Antibody variants against the ribonuclease P protein component from Atribacterota

The surface this antibody Fv covered on the Atribacterota ribonuclease P protein component consisted of a helix, a short loop and parts of the neighbouring strands. The helix presented acidic and basic side chains alongside phenylalanines and a serine.

Target sequence: MMETLKSKKDFDRIFSDGKKVDLPPIRMWFFEKESGFLRVCFVGRSKKAVCRNRIKRRLREAFRQHFYDRFREKSVDVIFFSDERLLDEDFKVIIEKMSKLLEENLG

Starting Fv: VH: EVQLVQSGAEVKKPGSSVKVSCKASGGNFRRYRDSWVRQAPGQGLEWMGVINHRYGTINYAQKFQGRVTITADESTSTAYMELSSLRSEDTAVYYCARKRLGENTFWYWGQGTLVTVSS VL: NFMLTQPHSVSESPGKTVTISCTRSSGDDIYAVVQWYQQRPGSAPTTVIYEDDERPSGVPDRFSGSIDSSSNSASLTISGLKTEDEADYYCQSLDPLLSQWVFGGGTKLTVL

Predicted complex (target, then binder):
């Protein structure tokens, strides 16, 4: 089961201290830590809650299905963020962009 | 104890540039993040930008975008802030403020550098 | 961009309690840990509260921080006021959309 971020100070630390990398419509923050394993969180921006949840689910499923096993033991906290533009993307494109973000920065 | 020592006060003419330094004693430079914060006379604190020494990434406040340049020299443990196209409104005390990556507060502040912009 | 709004000044008598508010105009409060700094004239700011309610070593326990998510605000509370508490106080938080730090306008505390 994928570990997720638990507290708002964890989010704040990653947003403020982590490295932000953009590959529109996906944005990734990561923060390398001294110990522990991968924690990953998915954030969707929309005025509509149902859209936010769909954005989060598409990001989560792309990561869980294709990248989790490769990165699960890395000592890093990661946030994936997107907005409503993600809902119009082909799932294969989401996977390709996420792959590029992960491999170029954590890989 | 970590100390941040800034360069001395400067008097500048409008239209010129100023570069303020902030040298840290001790510590692993790559474990910190340095912000620059200014305070005009009788005014509040105003964040200008930050450099993350681990990742080499820099982020500027929108108000200063295009006029401010933040750099660092790891070999001397020194961060720099340069502000160009100076105006009288840029008269202020300029602080560097440092926090360790992974912590959420700026424990260490420089003594401040007064920059006076006058004709 | 969001703003942090503080009262311009507050005053109270020694031994009493004062609360300084810090209201965020917008933003996602899940990311809004708040720091509080004290600044005396001619000196650099020092941290008195971080991560909403944590107190640094050496800061008296009469300083406390709190969050009210329903009003999107933070508070610094100083009980048992002493004349040495007279200073300017600033709240500070992150704008997560811009990845930029924001300071409140500052509050001058007078101890009468």
């Amino acid at each position: 089961m994928m570990e997720t971020l638990k507290s708002k100070k964890d989010f704040d630390r990653i947003f403020s201290d982590g490295k932000k990398v953009d590959l529109p419509p996906i944005r990734m923050w990561f923060f390398e830590k001294e110990s522990g394993f991968l924690r990953v969180c998915f954030v969707g921006r929309s005025k509509k809650a149902v859209c936010r949840n769909r954005i989060k689910r598409r990001l989560r499923e792309a990561f869980r299905q294709h990248f989790y096993d490769r990165f699960r033991e890395k000592s890093v906290d990661v946030i994936f963020f997107s907005d409503e533009r993600l809902l119009d993307e082909d799932f294969k494109v989401i996977i390709e962009k996420m792959s590029k973000l992960l491999e170029e920065n954590l890989g | 104890e970590v100390q941040l020592v800034q360069s001395g006060a400067e008097v500048k003419k409008p239209g010129s540039s100023v570069k303020v330094s902030c040298k840290a004693s001790g510590g692993n430079f790559r474990r910190y993040r340095d912000s620059w914060v200014r305070q005009a006379p009788g005014q509040g604190l105003e964040w200008m930008g930050v450099i993350n020494h681990r990742y080499g990434t820099i982020n500027y406040a929108q108000k200063f975008q295009g006029r401010v340049t933040i750099t660092a020299d790891e070999s001397t443990s020194t961060a720099y802030m340069e502000l160009s196209s100076l105006r009288s409104e840029d008269t202020a005390v300029y602080y560097c403020a440092r926090k360790r990556l992974g912590e959420n507060t700026f424990w260490y502040w420089g003594q401040g550098t007064l920059v006076t912009v006058s004709s | 961009n969001f703003m942090l709004t503080q009262p311009h000044s507050v005053s109270e008598s020694p031994g009493k309690t004062v609360t300084i508010s810090c209201t965020r105009s917008s933003g996602d409060d899940i990311y809004a840990v708040v720091q509080w700094y004290q600044q005396r004239p001619g000196s650099a700011p020092t941290t008195v509260i971080y991560e909403d309610d944590e107190r640094p070593s050496g800061v008296p326990d009469r300083f406390s921080g709190s969050i009210d998510s329903s009003s999107n605000s933070a508070s610094l509370t100083i009980s048992g006021l002493k004349t040495e508490d007279e200073a300017d106080y600033y709240c500070q938080s992150l704008d997560p959309l811009l990845s930029q730090w924001v300071f409140g306008g500052g509050t001058k505390l007078t101890v009468l």

Every structure and outcome here came from prediction, and no binding was measured. Binder residues carry H: for the heavy chain or L: for the light chain, and unprefixed residues belong to the target. Numbering is sequential along each chain rather than by an antibody scheme. Each variant was made from the running best, initially the starting Fv, and compared with it.

H:Y55F, in CDR-H2, was predicted to destabilize the complex. The tyrosine had rested against G18, K19, F30 and E32, hydrogen bonding to both the side chain and the backbone of E32. Phenylalanine keeps the ring but lacks the hydroxyl, so losing those bonds is a plausible cause. The variant could not be placed reliably on the target, however, which left its contacts unknown. The starting Fv remained the running best.

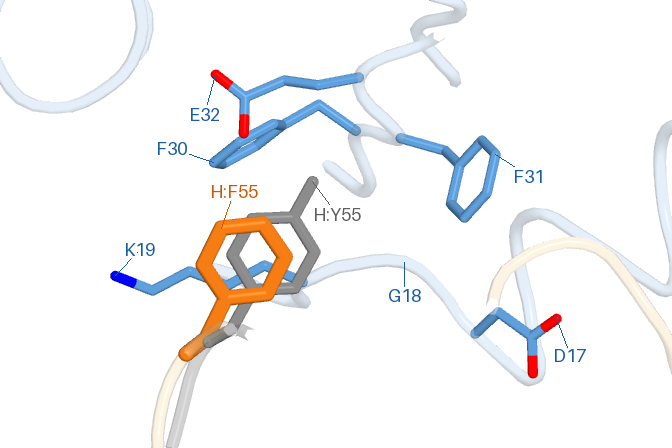
H:Y55F laid onto the earlier design's pose, with the old side chain in gray, the new one in orange, and target residues including G18, K19, F30 and E32 in blue. Dashes in these pictures mark polar contacts in a single prediction; the text goes by what most predictions agree on, which may be fewer bonds.

L:W101Y, in CDR-L3, was predicted to boost binding greatly. Tryptophan and tyrosine both sat against S16 on the target helix. Elsewhere, L:Y31 gained contact with V43, while L:L97 lost contact with R45. A smaller, more polar ring may have fitted more easily beside the serine, though these modest changes in contact do not explain so large an effect. The edit was carried forward.

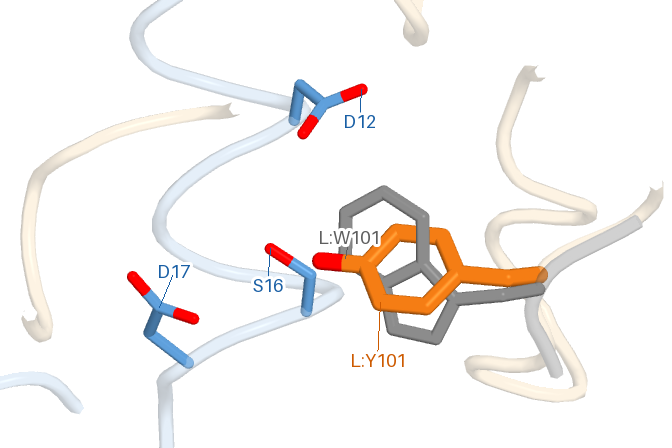
L:W101Y with target residues D12, S16 and D17.

The CDR-H1 edit H:R33Q was predicted to be helpful. Arginine had lain against S16 and D17, forming a salt bridge with D17 and a hydrogen bond to the S16 backbone. Glutamine kept the backbone bond and replaced the salt bridge with a hydrogen bond. The backbone of H:G102 also bonded to R13, and L:L97 settled against F15 and R45. Since H:K99 already paired with D17, a bulky cation at H:33 may have cost more in crowding or desolvation than it returned. This variant became the running best.

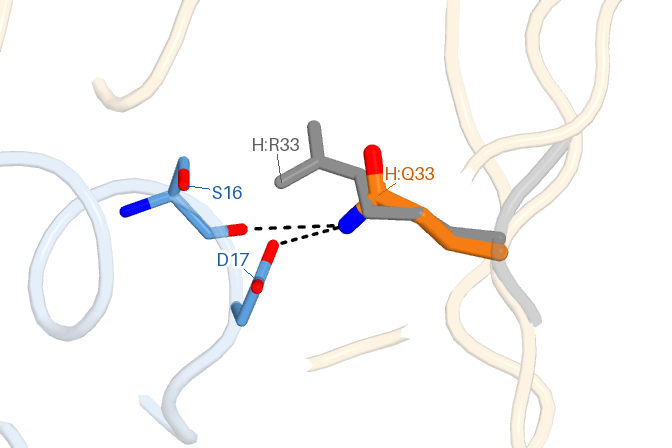
H:R33Q beside target residues S16 and D17.

In CDR-H3, H:T105R was predicted to stabilize the complex. Threonine had made no consistent contact with the target. Arginine formed salt bridges with D12 and D17, hydrogen bonded to S16 and lay along R13 and D17. Its long reach and ability to engage both acids probably outweighed the repulsion from nearby R13.

The surrounding contacts shifted as well. L:Y101 gained a hydrogen bond to S16, the L:A32 backbone bonded to K8, and L:D53 formed a salt bridge with K9 as L:E51 lost its own. H:Q33 gave up its bond to D17, and L:Y31 no longer touched V43. The running best now carried L:W101Y + H:R33Q + H:T105R.

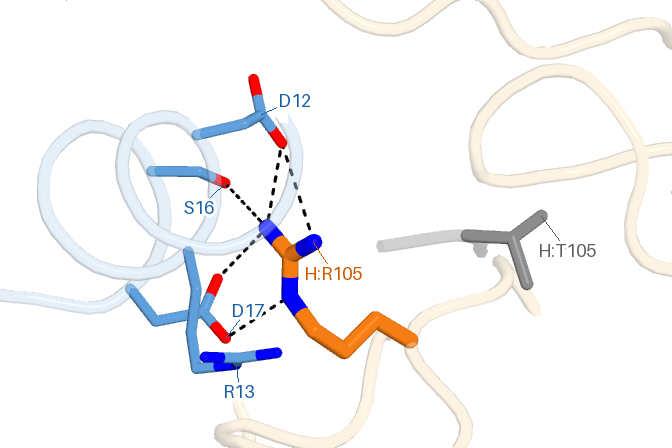
H:T105R with target residues D12, R13, S16 and D17, the old binder laid onto the new pose.

L:Y31L, in CDR-L1, was predicted to leave binding about the same. Tyrosine had covered both F11 and F15, whereas leucine reached only F11. Across the interface, H:K99 picked up a hydrogen bond to S16. A nonaromatic hydrophobe apparently sufficed here, perhaps because CDR-L3 also covered F15. The edit was not kept.

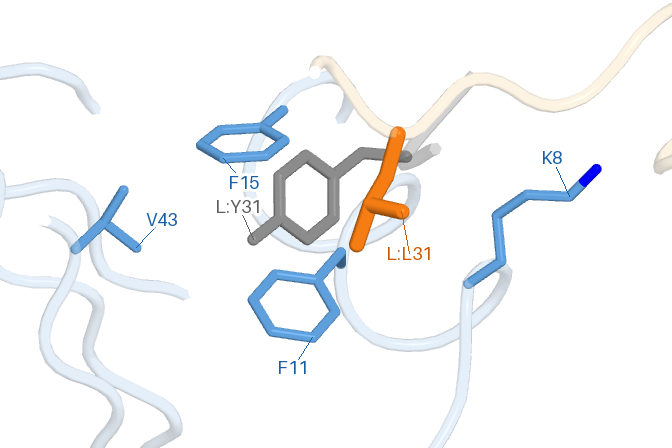
L:Y31L with target residues K8, F11, F15 and V43.

At the same position, L:Y31F was predicted to be harmless, without offering a gain. Phenylalanine preserved the contacts with F11 and F15, and the L:L97 backbone gained a hydrogen bond to K20. Taken with the leucine result, this suggested that the position supplied nonpolar surface and that the hydroxyl added little. The running best retained tyrosine.

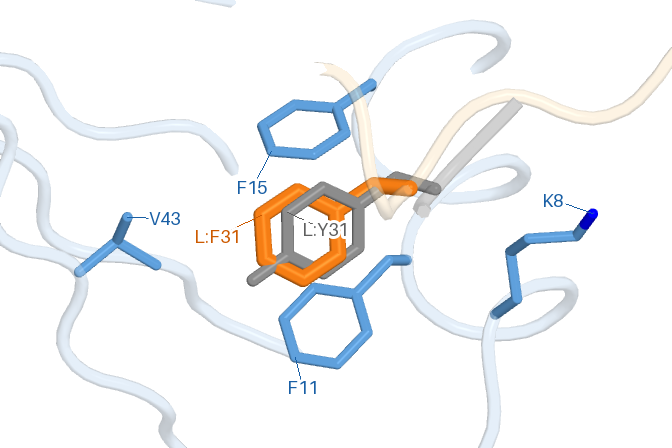
L:Y31F among target residues K8, F11, F15 and V43.

Predicted stability was essentially unchanged by L:P96V in CDR-L3. Valine leaned on F15 as proline had, and L:Y31 regained contact with V43. Both side chains are compact and nonpolar, so either could plausibly serve against a phenyl ring, and the loop did not appear to depend on proline's rigidity. The edit was set aside.

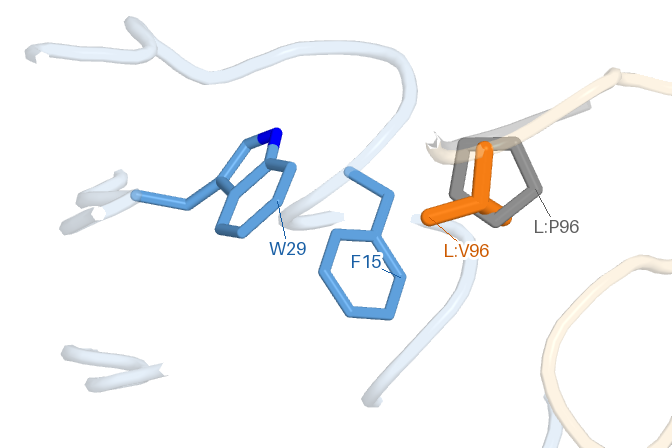
L:P96V beside target residues F15 and W29.

L:I30A, in CDR-L1, was predicted neither to boost nor to diminish binding. In the running best, isoleucine only grazed K8, and alanine did the same, while H:K99 gained a bond to S16. With so little of the side chain engaged, there was probably little to lose by trimming it. Isoleucine stayed.

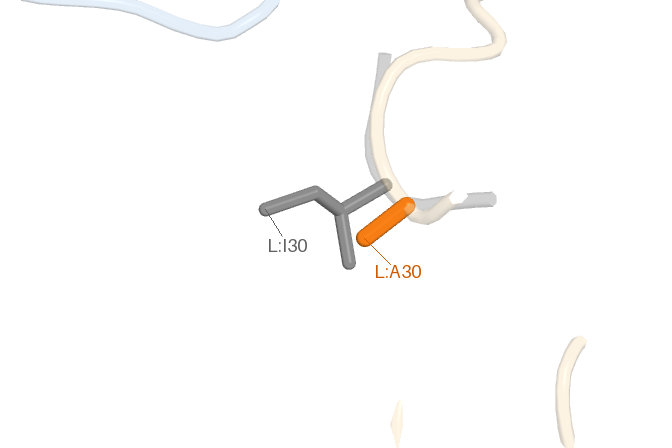
L:I30A, with no target residue close enough to be drawn.

The CDR-L2 edit L:D52Y was predicted to be neutral. It exchanged a salt bridge with K8 for packing against K9. The L:A32 backbone bond to K8 and the L:V33 contact with K9 also disappeared. In return, L:I67 touched K8, H:R105 bonded to the D12 backbone, and the L:L97 backbone bonded to K20. A lysine offers a hydrocarbon stem as well as a charge, and the new contacts may have offset the lost ones. The running best was unchanged.

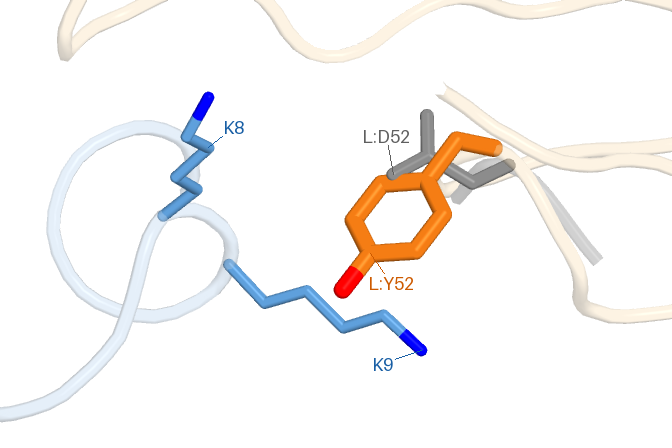
L:D52Y with target residues K8 and K9.

With L:L97T in CDR-L3, the complex was predicted to be about as stable as before. Leucine had rested on F81 and bonded through its backbone to R27. The smaller, more polar threonine made a backbone bond to K20 instead, and H:K99 bonded to S16. This position had already changed partners between variants, which suggested an adaptable edge of the interface. The edit was not carried forward.

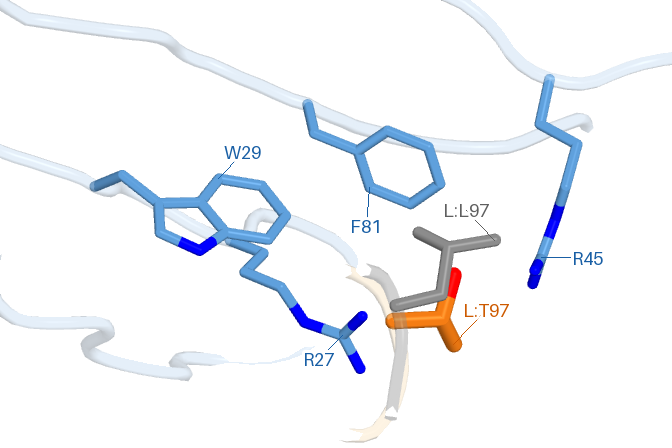
L:L97T with target residues R27, W29, R45 and F81.

H:Q33A, in CDR-H1, was predicted to have no appreciable effect on binding. Alanine lost glutamine's hydrogen bond to the S16 backbone and made no lasting contact of its own, although H:K99 gained a bond to S16. The earlier benefit of H:R33Q may therefore have come mainly from removing arginine. That reading is tentative, because alanine was tested with H:R105 present, when glutamine had already lost its bond to D17. Glutamine was retained.

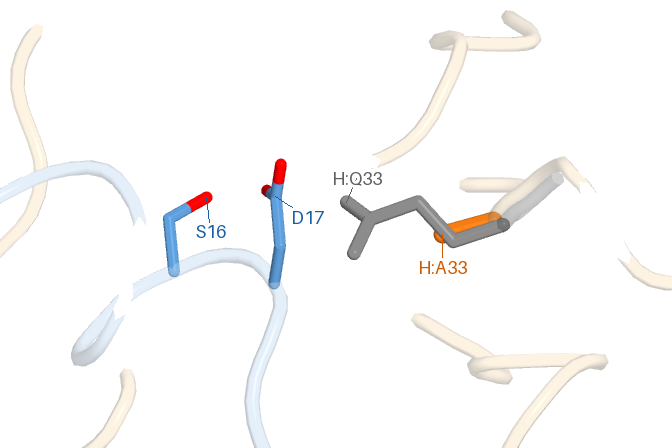
H:Q33A beside target residues S16 and D17.

In CDR-L1, L:V33N was predicted to be neither helpful nor harmful. Valine had touched K8, K9 and D12. Asparagine concentrated on D12, lying against it and hydrogen bonding through both side chain and backbone. Bonds also appeared from H:K99 to S16 and from the L:L97 backbone to K20. Polar groups must shed water to pair up, so the added bonds may only have repaid that cost and the lost packing. Valine stayed in the running best.

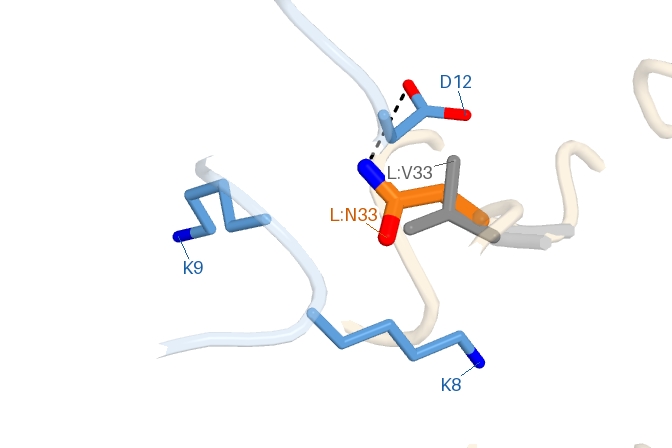
L:V33N with target residues K8, K9 and D12.

L:L94Y, in CDR-L3, was predicted to leave stability much as it was. Tyrosine covered F15 and S16 just as leucine had. The close approach between H:R105 and the like-charged R13 went away, but so did the backbone bonds from H:G102 to R13 and from L:L97 to R27. The site seemed to have room for a ring, with the relief and the losses possibly cancelling. The edit was not adopted.

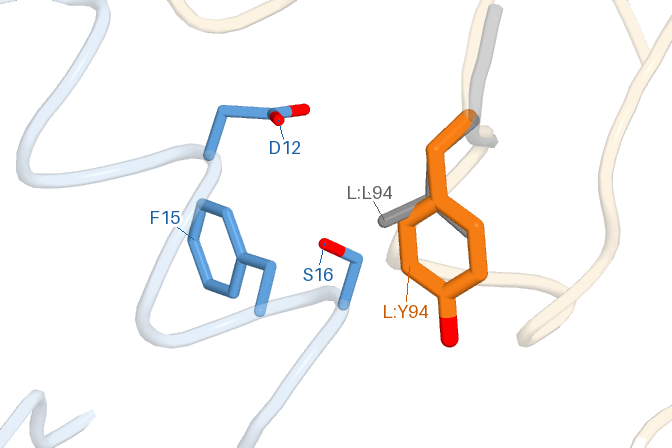
L:L94Y among target residues D12, F15 and S16.

Predicted binding held steady with L:Q100H, also in CDR-L3. Neither glutamine nor histidine engaged the target persistently, and the only new contact was the bond from H:K99 to S16. That bond had accompanied several unrelated neutral edits, so it was probably a marginal interaction that formed and broke easily. The running best stood.

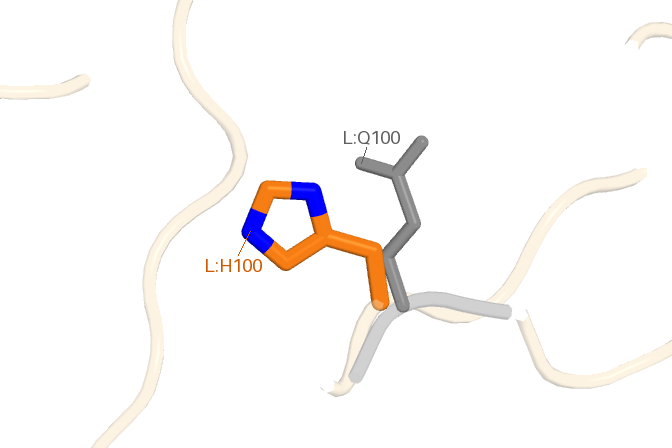
L:Q100H, with no target residue near enough to appear.

The neighbouring edit L:S99T was predicted to make no real difference to the complex. Serine and threonine each just brushed K20, while L:L97 gained contact with W29 and H:K99 again bonded to S16. The extra methyl group presumably found little to bury against at this peripheral position. Serine was kept.

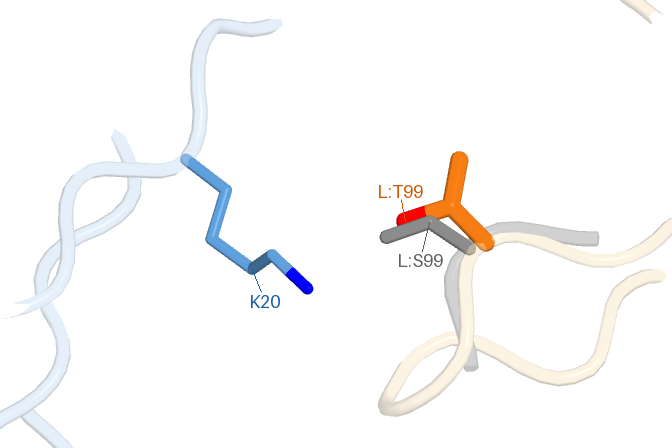
L:S99T beside target residue K20.

L:A32L, in CDR-L1, was predicted to be harmless but no improvement. Both residues hydrogen bonded to K8 through the backbone, which may explain why side chain size mattered so little. Nearby, L:Y31 gained contact with K8 and L:V33 lost contact with K9. The edit was left out.

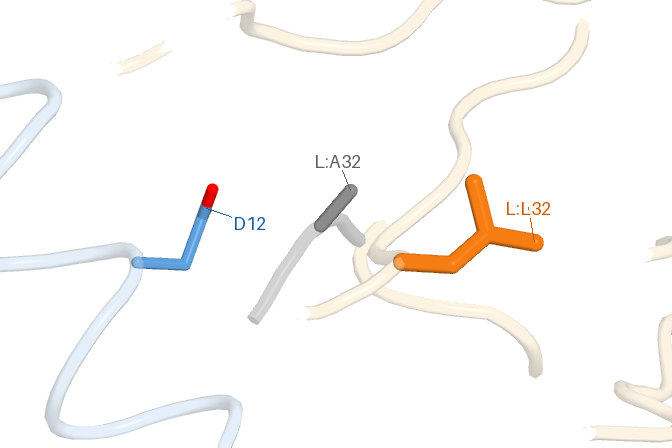
L:A32L with target residue D12.

The best design overall was L:W101Y + H:R33Q + H:T105R. It was predicted to form a far more stable complex than the starting Fv, and its interface was modelled with confidence.

Its sequence: VH: EVQLVQSGAEVKKPGSSVKVSCKASGGNFRRYQDSWVRQAPGQGLEWMGVINHRYGTINYAQKFQGRVTITADESTSTAYMELSSLRSEDTAVYYCARKRLGENRFWYWGQGTLVTVSS VL: NFMLTQPHSVSESPGKTVTISCTRSSGDDIYAVVQWYQQRPGSAPTTVIYEDDERPSGVPDRFSGSIDSSSNSASLTISGLKTEDEADYYCQSLDPLLSQYVFGGGTKLTVL

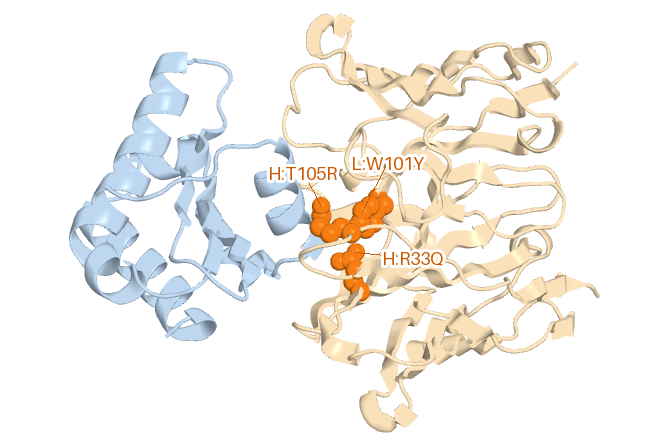
The whole final complex, with the target in pale blue, the binder in pale orange and the side chains that differ from the start as orange spheres.

For this target, the predictions favored close attention to the polar patch formed by D12, S16 and D17, since every helpful edit lay beside it. They favored arginine at H:105, long enough to span both acids, with H:K99 also paired to D17. They strongly preferred tyrosine to tryptophan at L:101, against S16. At H:33, uncharged glutamine did better than arginine, and alanine later served about as well. The value of a positive charge near D17 thus appeared to depend on where it sat.

Beyond that patch, the predictions favored tyrosine at H:55, with its ring on G18, K19 and F30 and its hydroxyl available to E32. The light chain covered F11 and F15 more permissively, accepting tyrosine, phenylalanine or leucine at L:31, leucine or tyrosine at L:94, and proline or valine at L:96. Acidic CDR-L2 residues faced K8 and K9, although the L:D52 salt bridge was replaceable. These alternatives were tried singly and might not all be tolerated together.

The choices the predictions disfavored were phenylalanine at H:55, tryptophan at L:101 and arginine at H:33. They also gave little reason to pursue extra contacts for their own sake, since new hydrogen bonds and packing around the rim repeatedly left predicted binding where it was.